User: The target is the antirepressor AbbA from Bacillales: MLGLLINELEREEIEYLIKREMDELLFDLDDHRIDHMVKRAMQERYELLFELFKRIANHKECLKYMPRKKKHQ
The starting design is an 83-residue minibinder: SAELRRRLRRLDATFARDAPEFQAIIRRAEARLAVEEALGDQGDGGESPLEFARRILRFYRSLFEGIVRRYRIKRAEILRQLQ
How does it sit on the target?

Reply: Two binder helices make the interface. On the first, D18, E21, F22 and I25 cover a patch formed by target D35, M37 and V38. On the second, I56, F59, Y60 and L63 lie across target L25, D28, I34, V38 and M42. Binder F52 rests against target loop residue R33, while binder R55 forms a salt bridge with target D28 but also comes near the positive R33. All structures and effects here are computed predictions, with no lab measurement behind them.

User: What does E51->A do?

Reply: Binder E51, on the second helix, has no lasting contact with the target. The mutation is predicted to be neutral, so the starting design remains the parent, the one each new mutation is made on. Alanine makes no contact either.

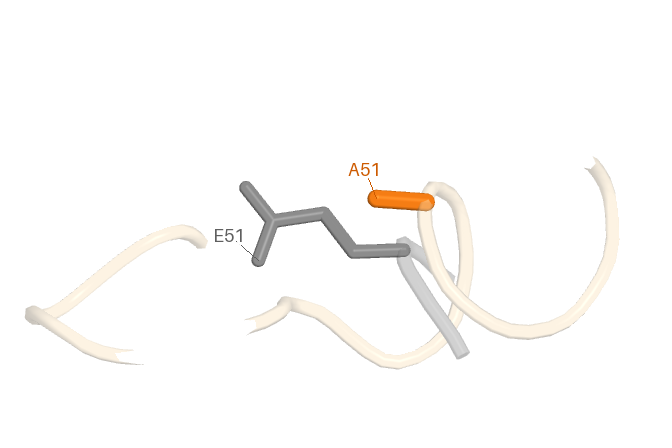
Binder E51->A, with the old side chain gray and the new one orange; target residues, blue in these close-ups, are too distant to appear here. These views use one predicted model apiece and draw its polar contacts as dashes; only those that persist from model to model count as bonds in the text.

User: And F22->L?

Reply: Binder F22, on the first helix, leans on target V38. This design underperforms in silico and is dropped. It cannot be placed reliably on the target, so the reason is a guess: leucine may be too small to replace the ring.

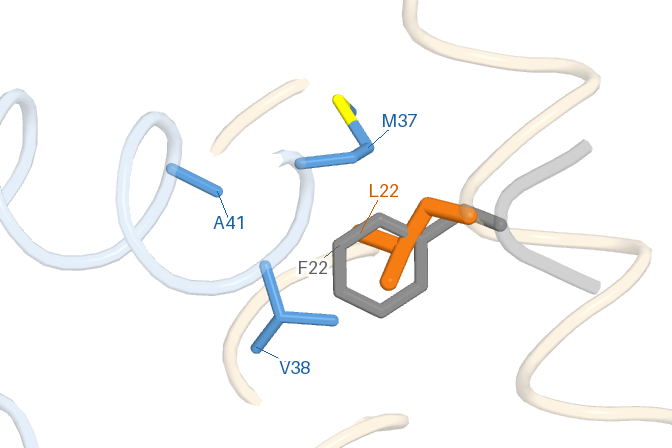
Binder F22->L beside target M37, V38 and A41.

User: What about E21->R?

Reply: Binder E21 lies against target M37. Reversing its charge is predicted to be deleterious, and the parent stands. No dependable binding arrangement emerges, and the old contact with methionine does not explain why.

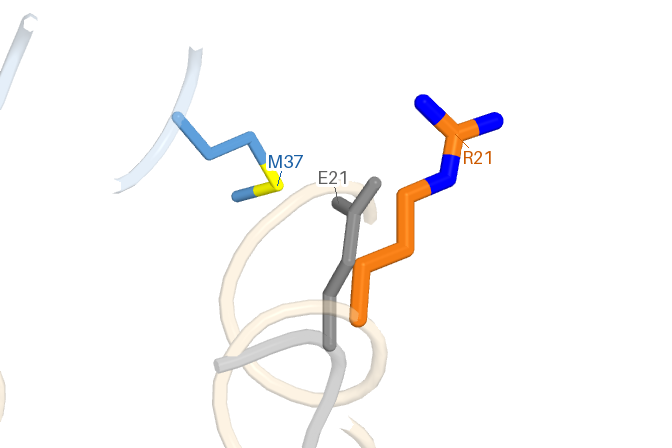
Binder E21->R beside target M37.

User: How does F52->Q fare?

Reply: Binder F52, on the second helix, touches target R33. The design outperforms the parent in silico by a wide margin and replaces it. Glutamine itself has no steady partner, but the interface rearranges: binder D18 pairs with target R40, and binder F22 and L63 reach target A41. Binder R55 leaves both target D28 and the like-charged R33, and binder I56 leaves target I34. The gain may come from this reseating.

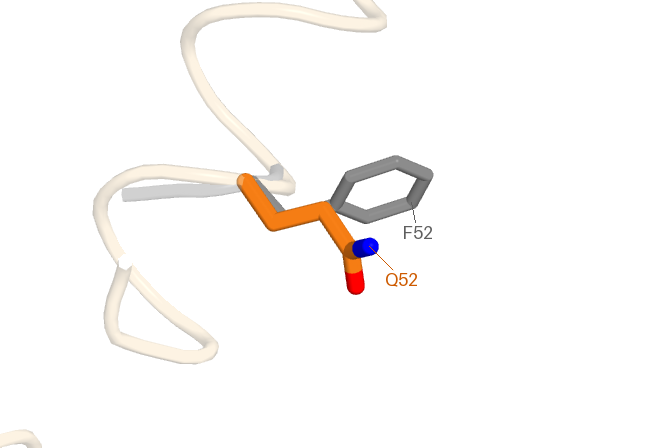
Binder F52->Q, with the old binder overlaid on the new pose and no target residue near enough to draw.

User: What happens with L63->M?

Reply: In this parent, binder L63 nestles among target A41, M42 and R45. The mutation is predicted to be strongly deleterious, and leucine stays. The modelled placement becomes uncertain, perhaps because this particular interface depends on leucine's compact, branched shape.

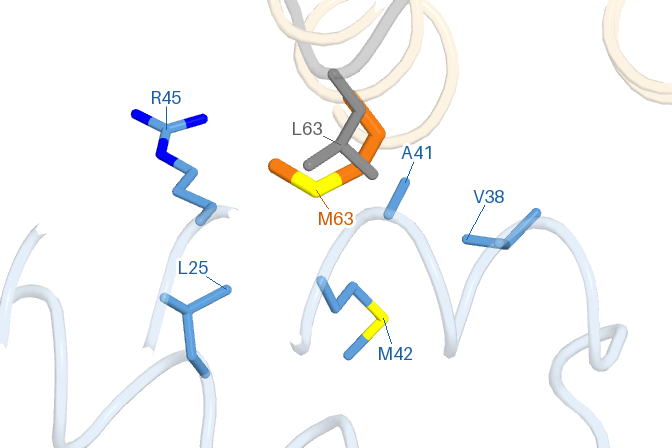
Binder L63->M among target L25, V38, A41, M42 and R45.

User: And Y60->D/R70->I together?

Reply: Both are on the second helix, where Y60 touches target V38 and R70 forms a salt bridge with target E44. The pair underperforms badly in silico and is discarded. There is no trustworthy pose to inspect. A carboxylate against hydrophobic V38 could be costly, but this design cannot separate the two mutations.

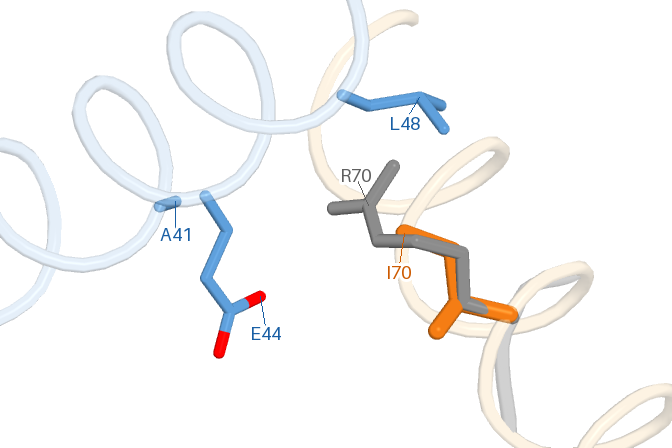
Binder R70->I, overlaid on the earlier design's pose, near target A41, E44 and L48.

User: What does R70->N do alone?

Reply: It replaces that same partner of target E44. The effect is predicted to be neutral, and the parent is kept. Asparagine has no stable contact, so the salt bridge looks dispensable. That casts suspicion on Y60->D in the previous design, although isoleucine need not behave like asparagine.

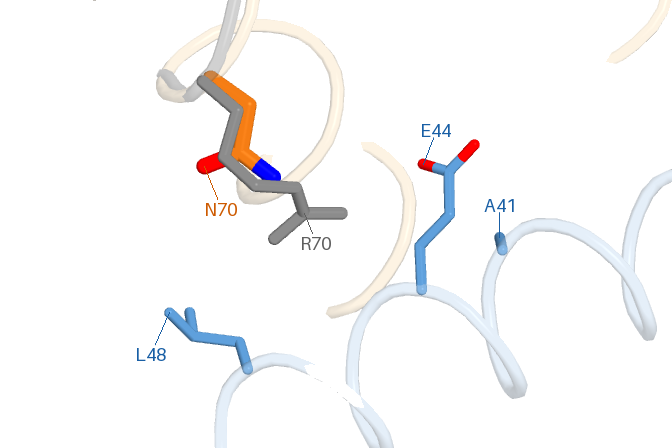
Binder R70->N near target A41, E44 and L48.

User: What about Q52->Y?

Reply: Binder Q52 has no regular partner on the target. Tyrosine is predicted to be beneficial, and this design becomes the parent. Y52 lies against target D31 and R33 and hydrogen-bonds to D31. Binder R55 and F59 regain target D28, and binder I56 regains target I34, while contacts with target A41 and E44 are lost. Tyrosine probably suits this charged loop because it combines a ring for packing with a hydroxyl that the original phenylalanine lacks.

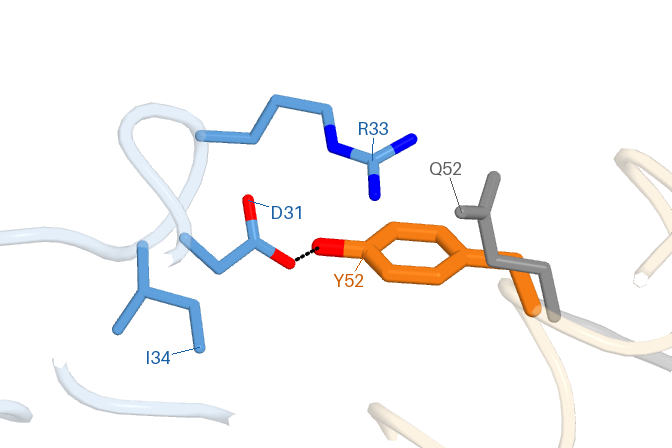
Binder Q52->Y, with the old binder overlaid on the new pose, beside target D31, R33 and I34.

User: How does F59->W compare?

Reply: Binder F59, on the second helix, contacts target L25, D28 and M42. The design is about level with the parent in silico and is not adopted. Tryptophan extends to target E21 and E24 and hydrogen-bonds to D28, so a broader footprint need not mean a better design.

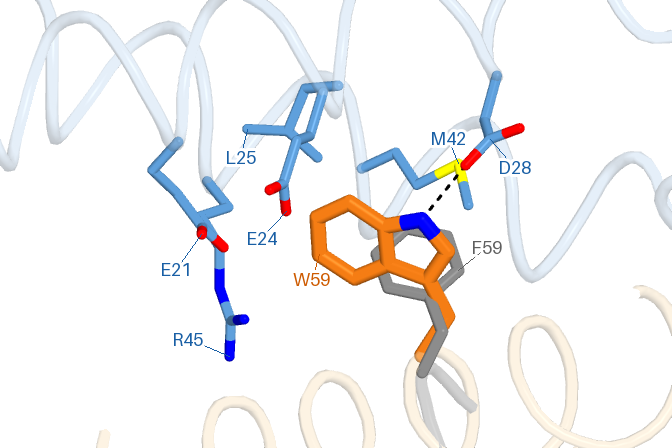
Binder F59->W among target E21, E24, L25, D28, M42 and R45.

User: And Y52->D?

Reply: Binder Y52 engages target D31 and R33, with a hydrogen bond to the former. The mutation is predicted to be deleterious, so tyrosine stays. Aspartate holds neither residue, and binder R55, I56 and F59 also lose contacts. It is probably too short, and its charge is a poor match for target D31.

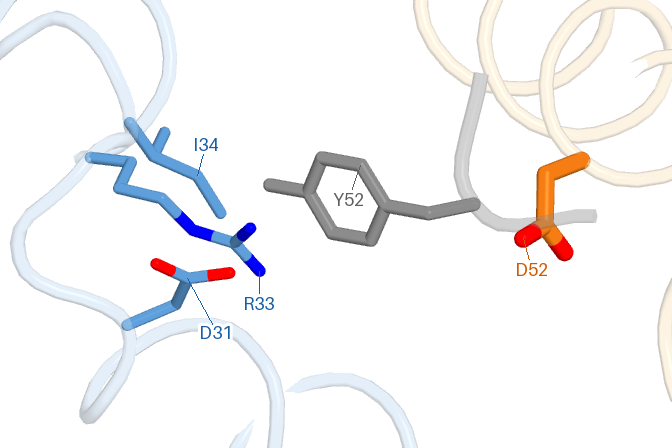
Binder Y52->D beside target D31, R33 and I34.

User: What does S62->A do?

Reply: Binder S62, on the second helix, hydrogen-bonds to target R45. The swap is predicted to be neutral, leaving the parent in place. Alanine gives up that bond, and neighbouring packing shifts. The bond may be worth little, as is common when water can substitute.

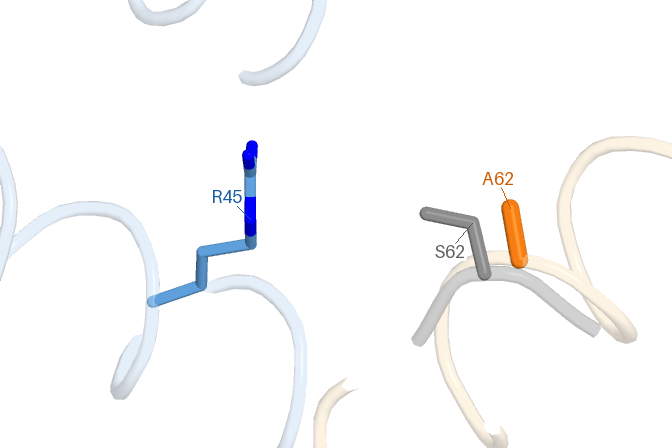
Binder S62->A beside target R45.

User: What about F59->D?

Reply: This removes the binder ring lying on target L25, D28 and M42. In silico the design roughly matches the parent, which is retained. Aspartate sits close to the like-charged target D28, while binder F22 and L63 pick up target A41. That packing might compensate, but the contacts do not clearly explain the tolerance.

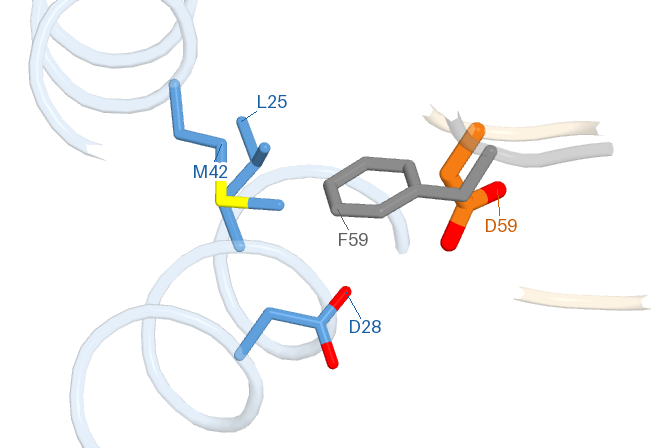
Binder F59->D beside target L25, D28 and M42.

User: And I56->L?

Reply: Binder I56 meets I34 in the target loop. Leucine is predicted to be neutral and is not carried forward. It only grazes I34, and binder Y52 and Y60 lose some loop packing. New contacts with target A41 and E44 may balance those losses.

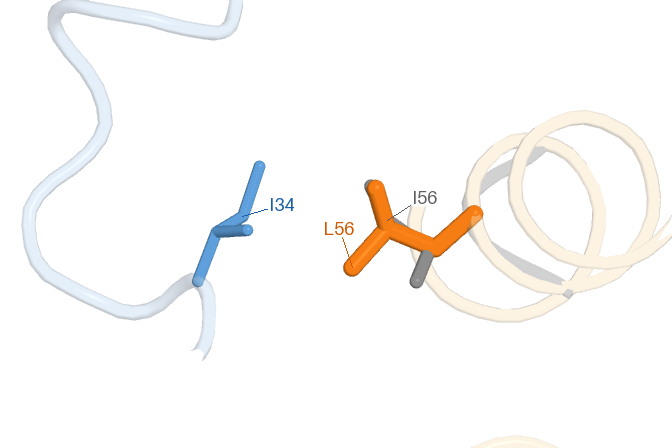
Binder I56->L beside target I34.

User: How does R55->Q fare?

Reply: Binder R55 forms a salt bridge with target D28. The design underperforms in silico, so arginine is kept. Glutamine finds no lasting partner, and binder Y52 loses its hold on target D31 and R33, although contacts with target A41 and E44 appear. In this parent, the bridge plausibly helps position the tyrosine against the loop.

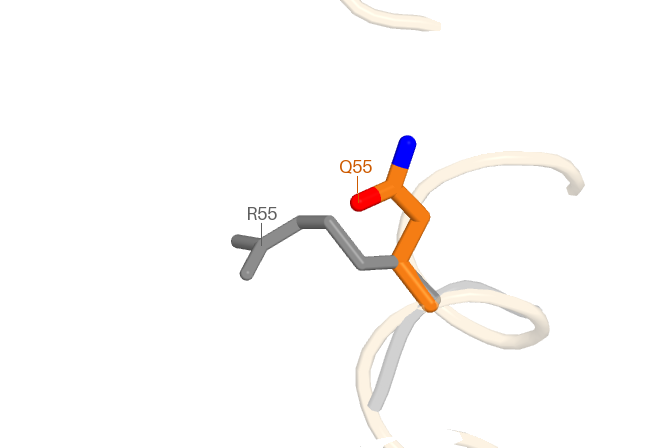
Binder R55->Q, with the old binder overlaid on the new pose and no target residue near enough to draw.

User: What happens with Y52->R?

Reply: Binder Y52 rests on target R33 and hydrogen-bonds to target D31. Arginine is predicted to be deleterious, and the parent is unchanged. The new side chain puts positive charge near R33 without pairing with D31, and binder contacts with target D28 and I34 are lost. Repulsion and the missing hydrogen bond may both contribute.

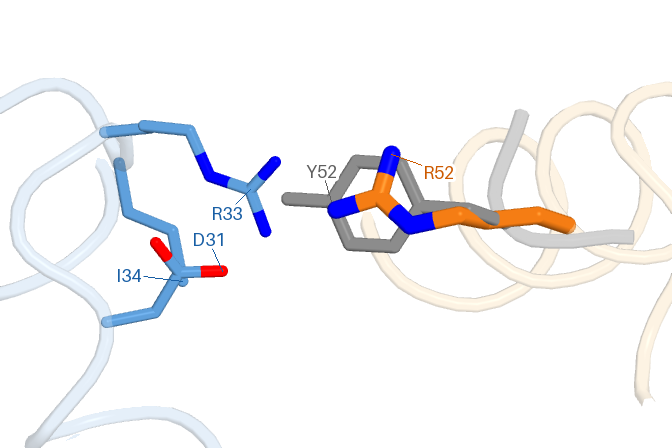
Binder Y52->R beside target D31, R33 and I34.

User: And F59->R/Y60->F together?

Reply: Binder F59 covers target L25, D28 and M42, and binder Y60 covers target I34 and V38. This design outperforms the parent in silico and takes its place. R59 forms salt bridges with target E21, E24 and D28 and still touches L25, though it approaches the positive target R45. F60 keeps the tyrosine's hydrophobic partners. Elsewhere, binder R28 pairs with target D35, and binder F22 and L63 reach target A41. Arginine plausibly complements the acidic cluster while phenylalanine suits the nonpolar patch, but neither mutation can be credited alone.

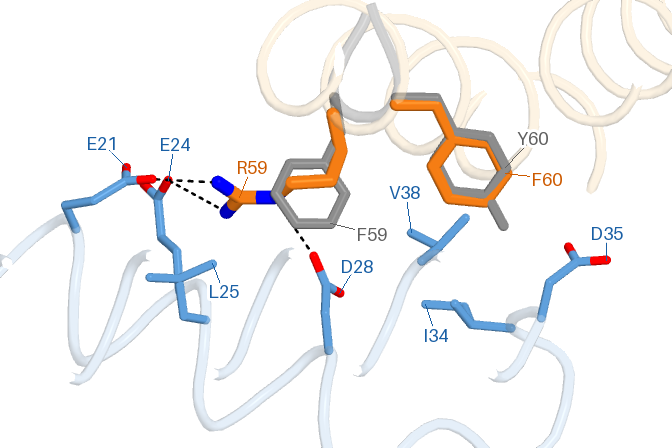
Binder F59->R/Y60->F among target E21, E24, L25, D28, I34, D35 and V38.

User: What does L63->M do in this parent?

Reply: Binder L63 again sits among target A41, M42 and R45. Here the mutation is predicted to be neutral, and leucine is retained. Methionine keeps those partners and adds target L25, while binder R59 reaches target M42 and binder I67 reaches target A41. Given its large penalty in the Q52 parent, the intervening mutations may anchor the helix well enough to accommodate a more flexible side chain.

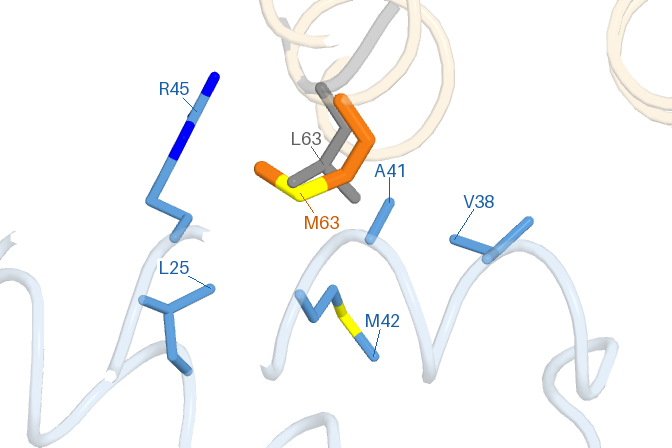
Binder L63->M among target L25, V38, A41, M42 and R45.

User: Which design comes out best overall?

Reply: The one carrying F52->Y/F59->R/Y60->F, which far outperforms the starting design in silico and has a confidently predicted interface.
Its sequence is: SAELRRRLRRLDATFARDAPEFQAIIRRAEARLAVEEALGDQGDGGESPLEYARRILRRFRSLFEGIVRRYRIKRAEILRQLQ

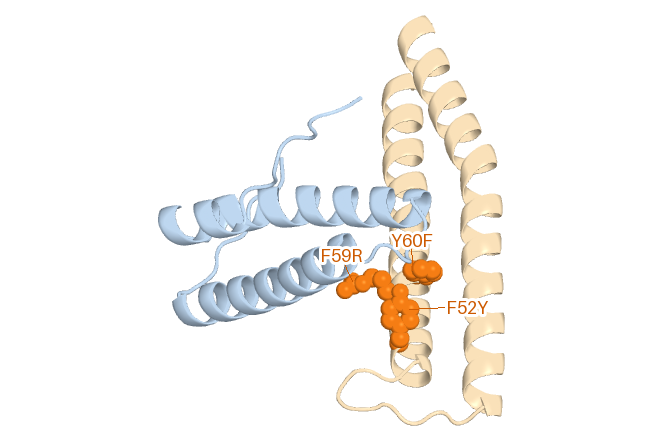
The whole complex, with the target pale blue, the binder pale orange and side chains that differ from the start as orange spheres.

User: What does this target want from a binder?

Reply: The predictions favor a hydrophobic centre flanked by matched polar groups. Binder F22, I25, I56, F60 and L63 cover target I34, M37, V38, A41 and M42, with phenylalanine preferred to leucine at binder position 22. At the target's D31 and R33 loop, they favor binder Y52, a ring that can also hydrogen-bond, supported by binder R55 pairing with target D28. Binder R59, facing target E21, E24 and D28, is favored together with F60, although position 59 tolerates very different side chains.

On the binder, the predictions argue against aspartate or arginine at 52, glutamine at 55, arginine at 21 and probably aspartate at 60. Leucine is the safer choice at 63, where tolerance of methionine depends on the rest of the design. Alanine at 51 or 62, leucine at 56 and asparagine at 70 make little predicted difference.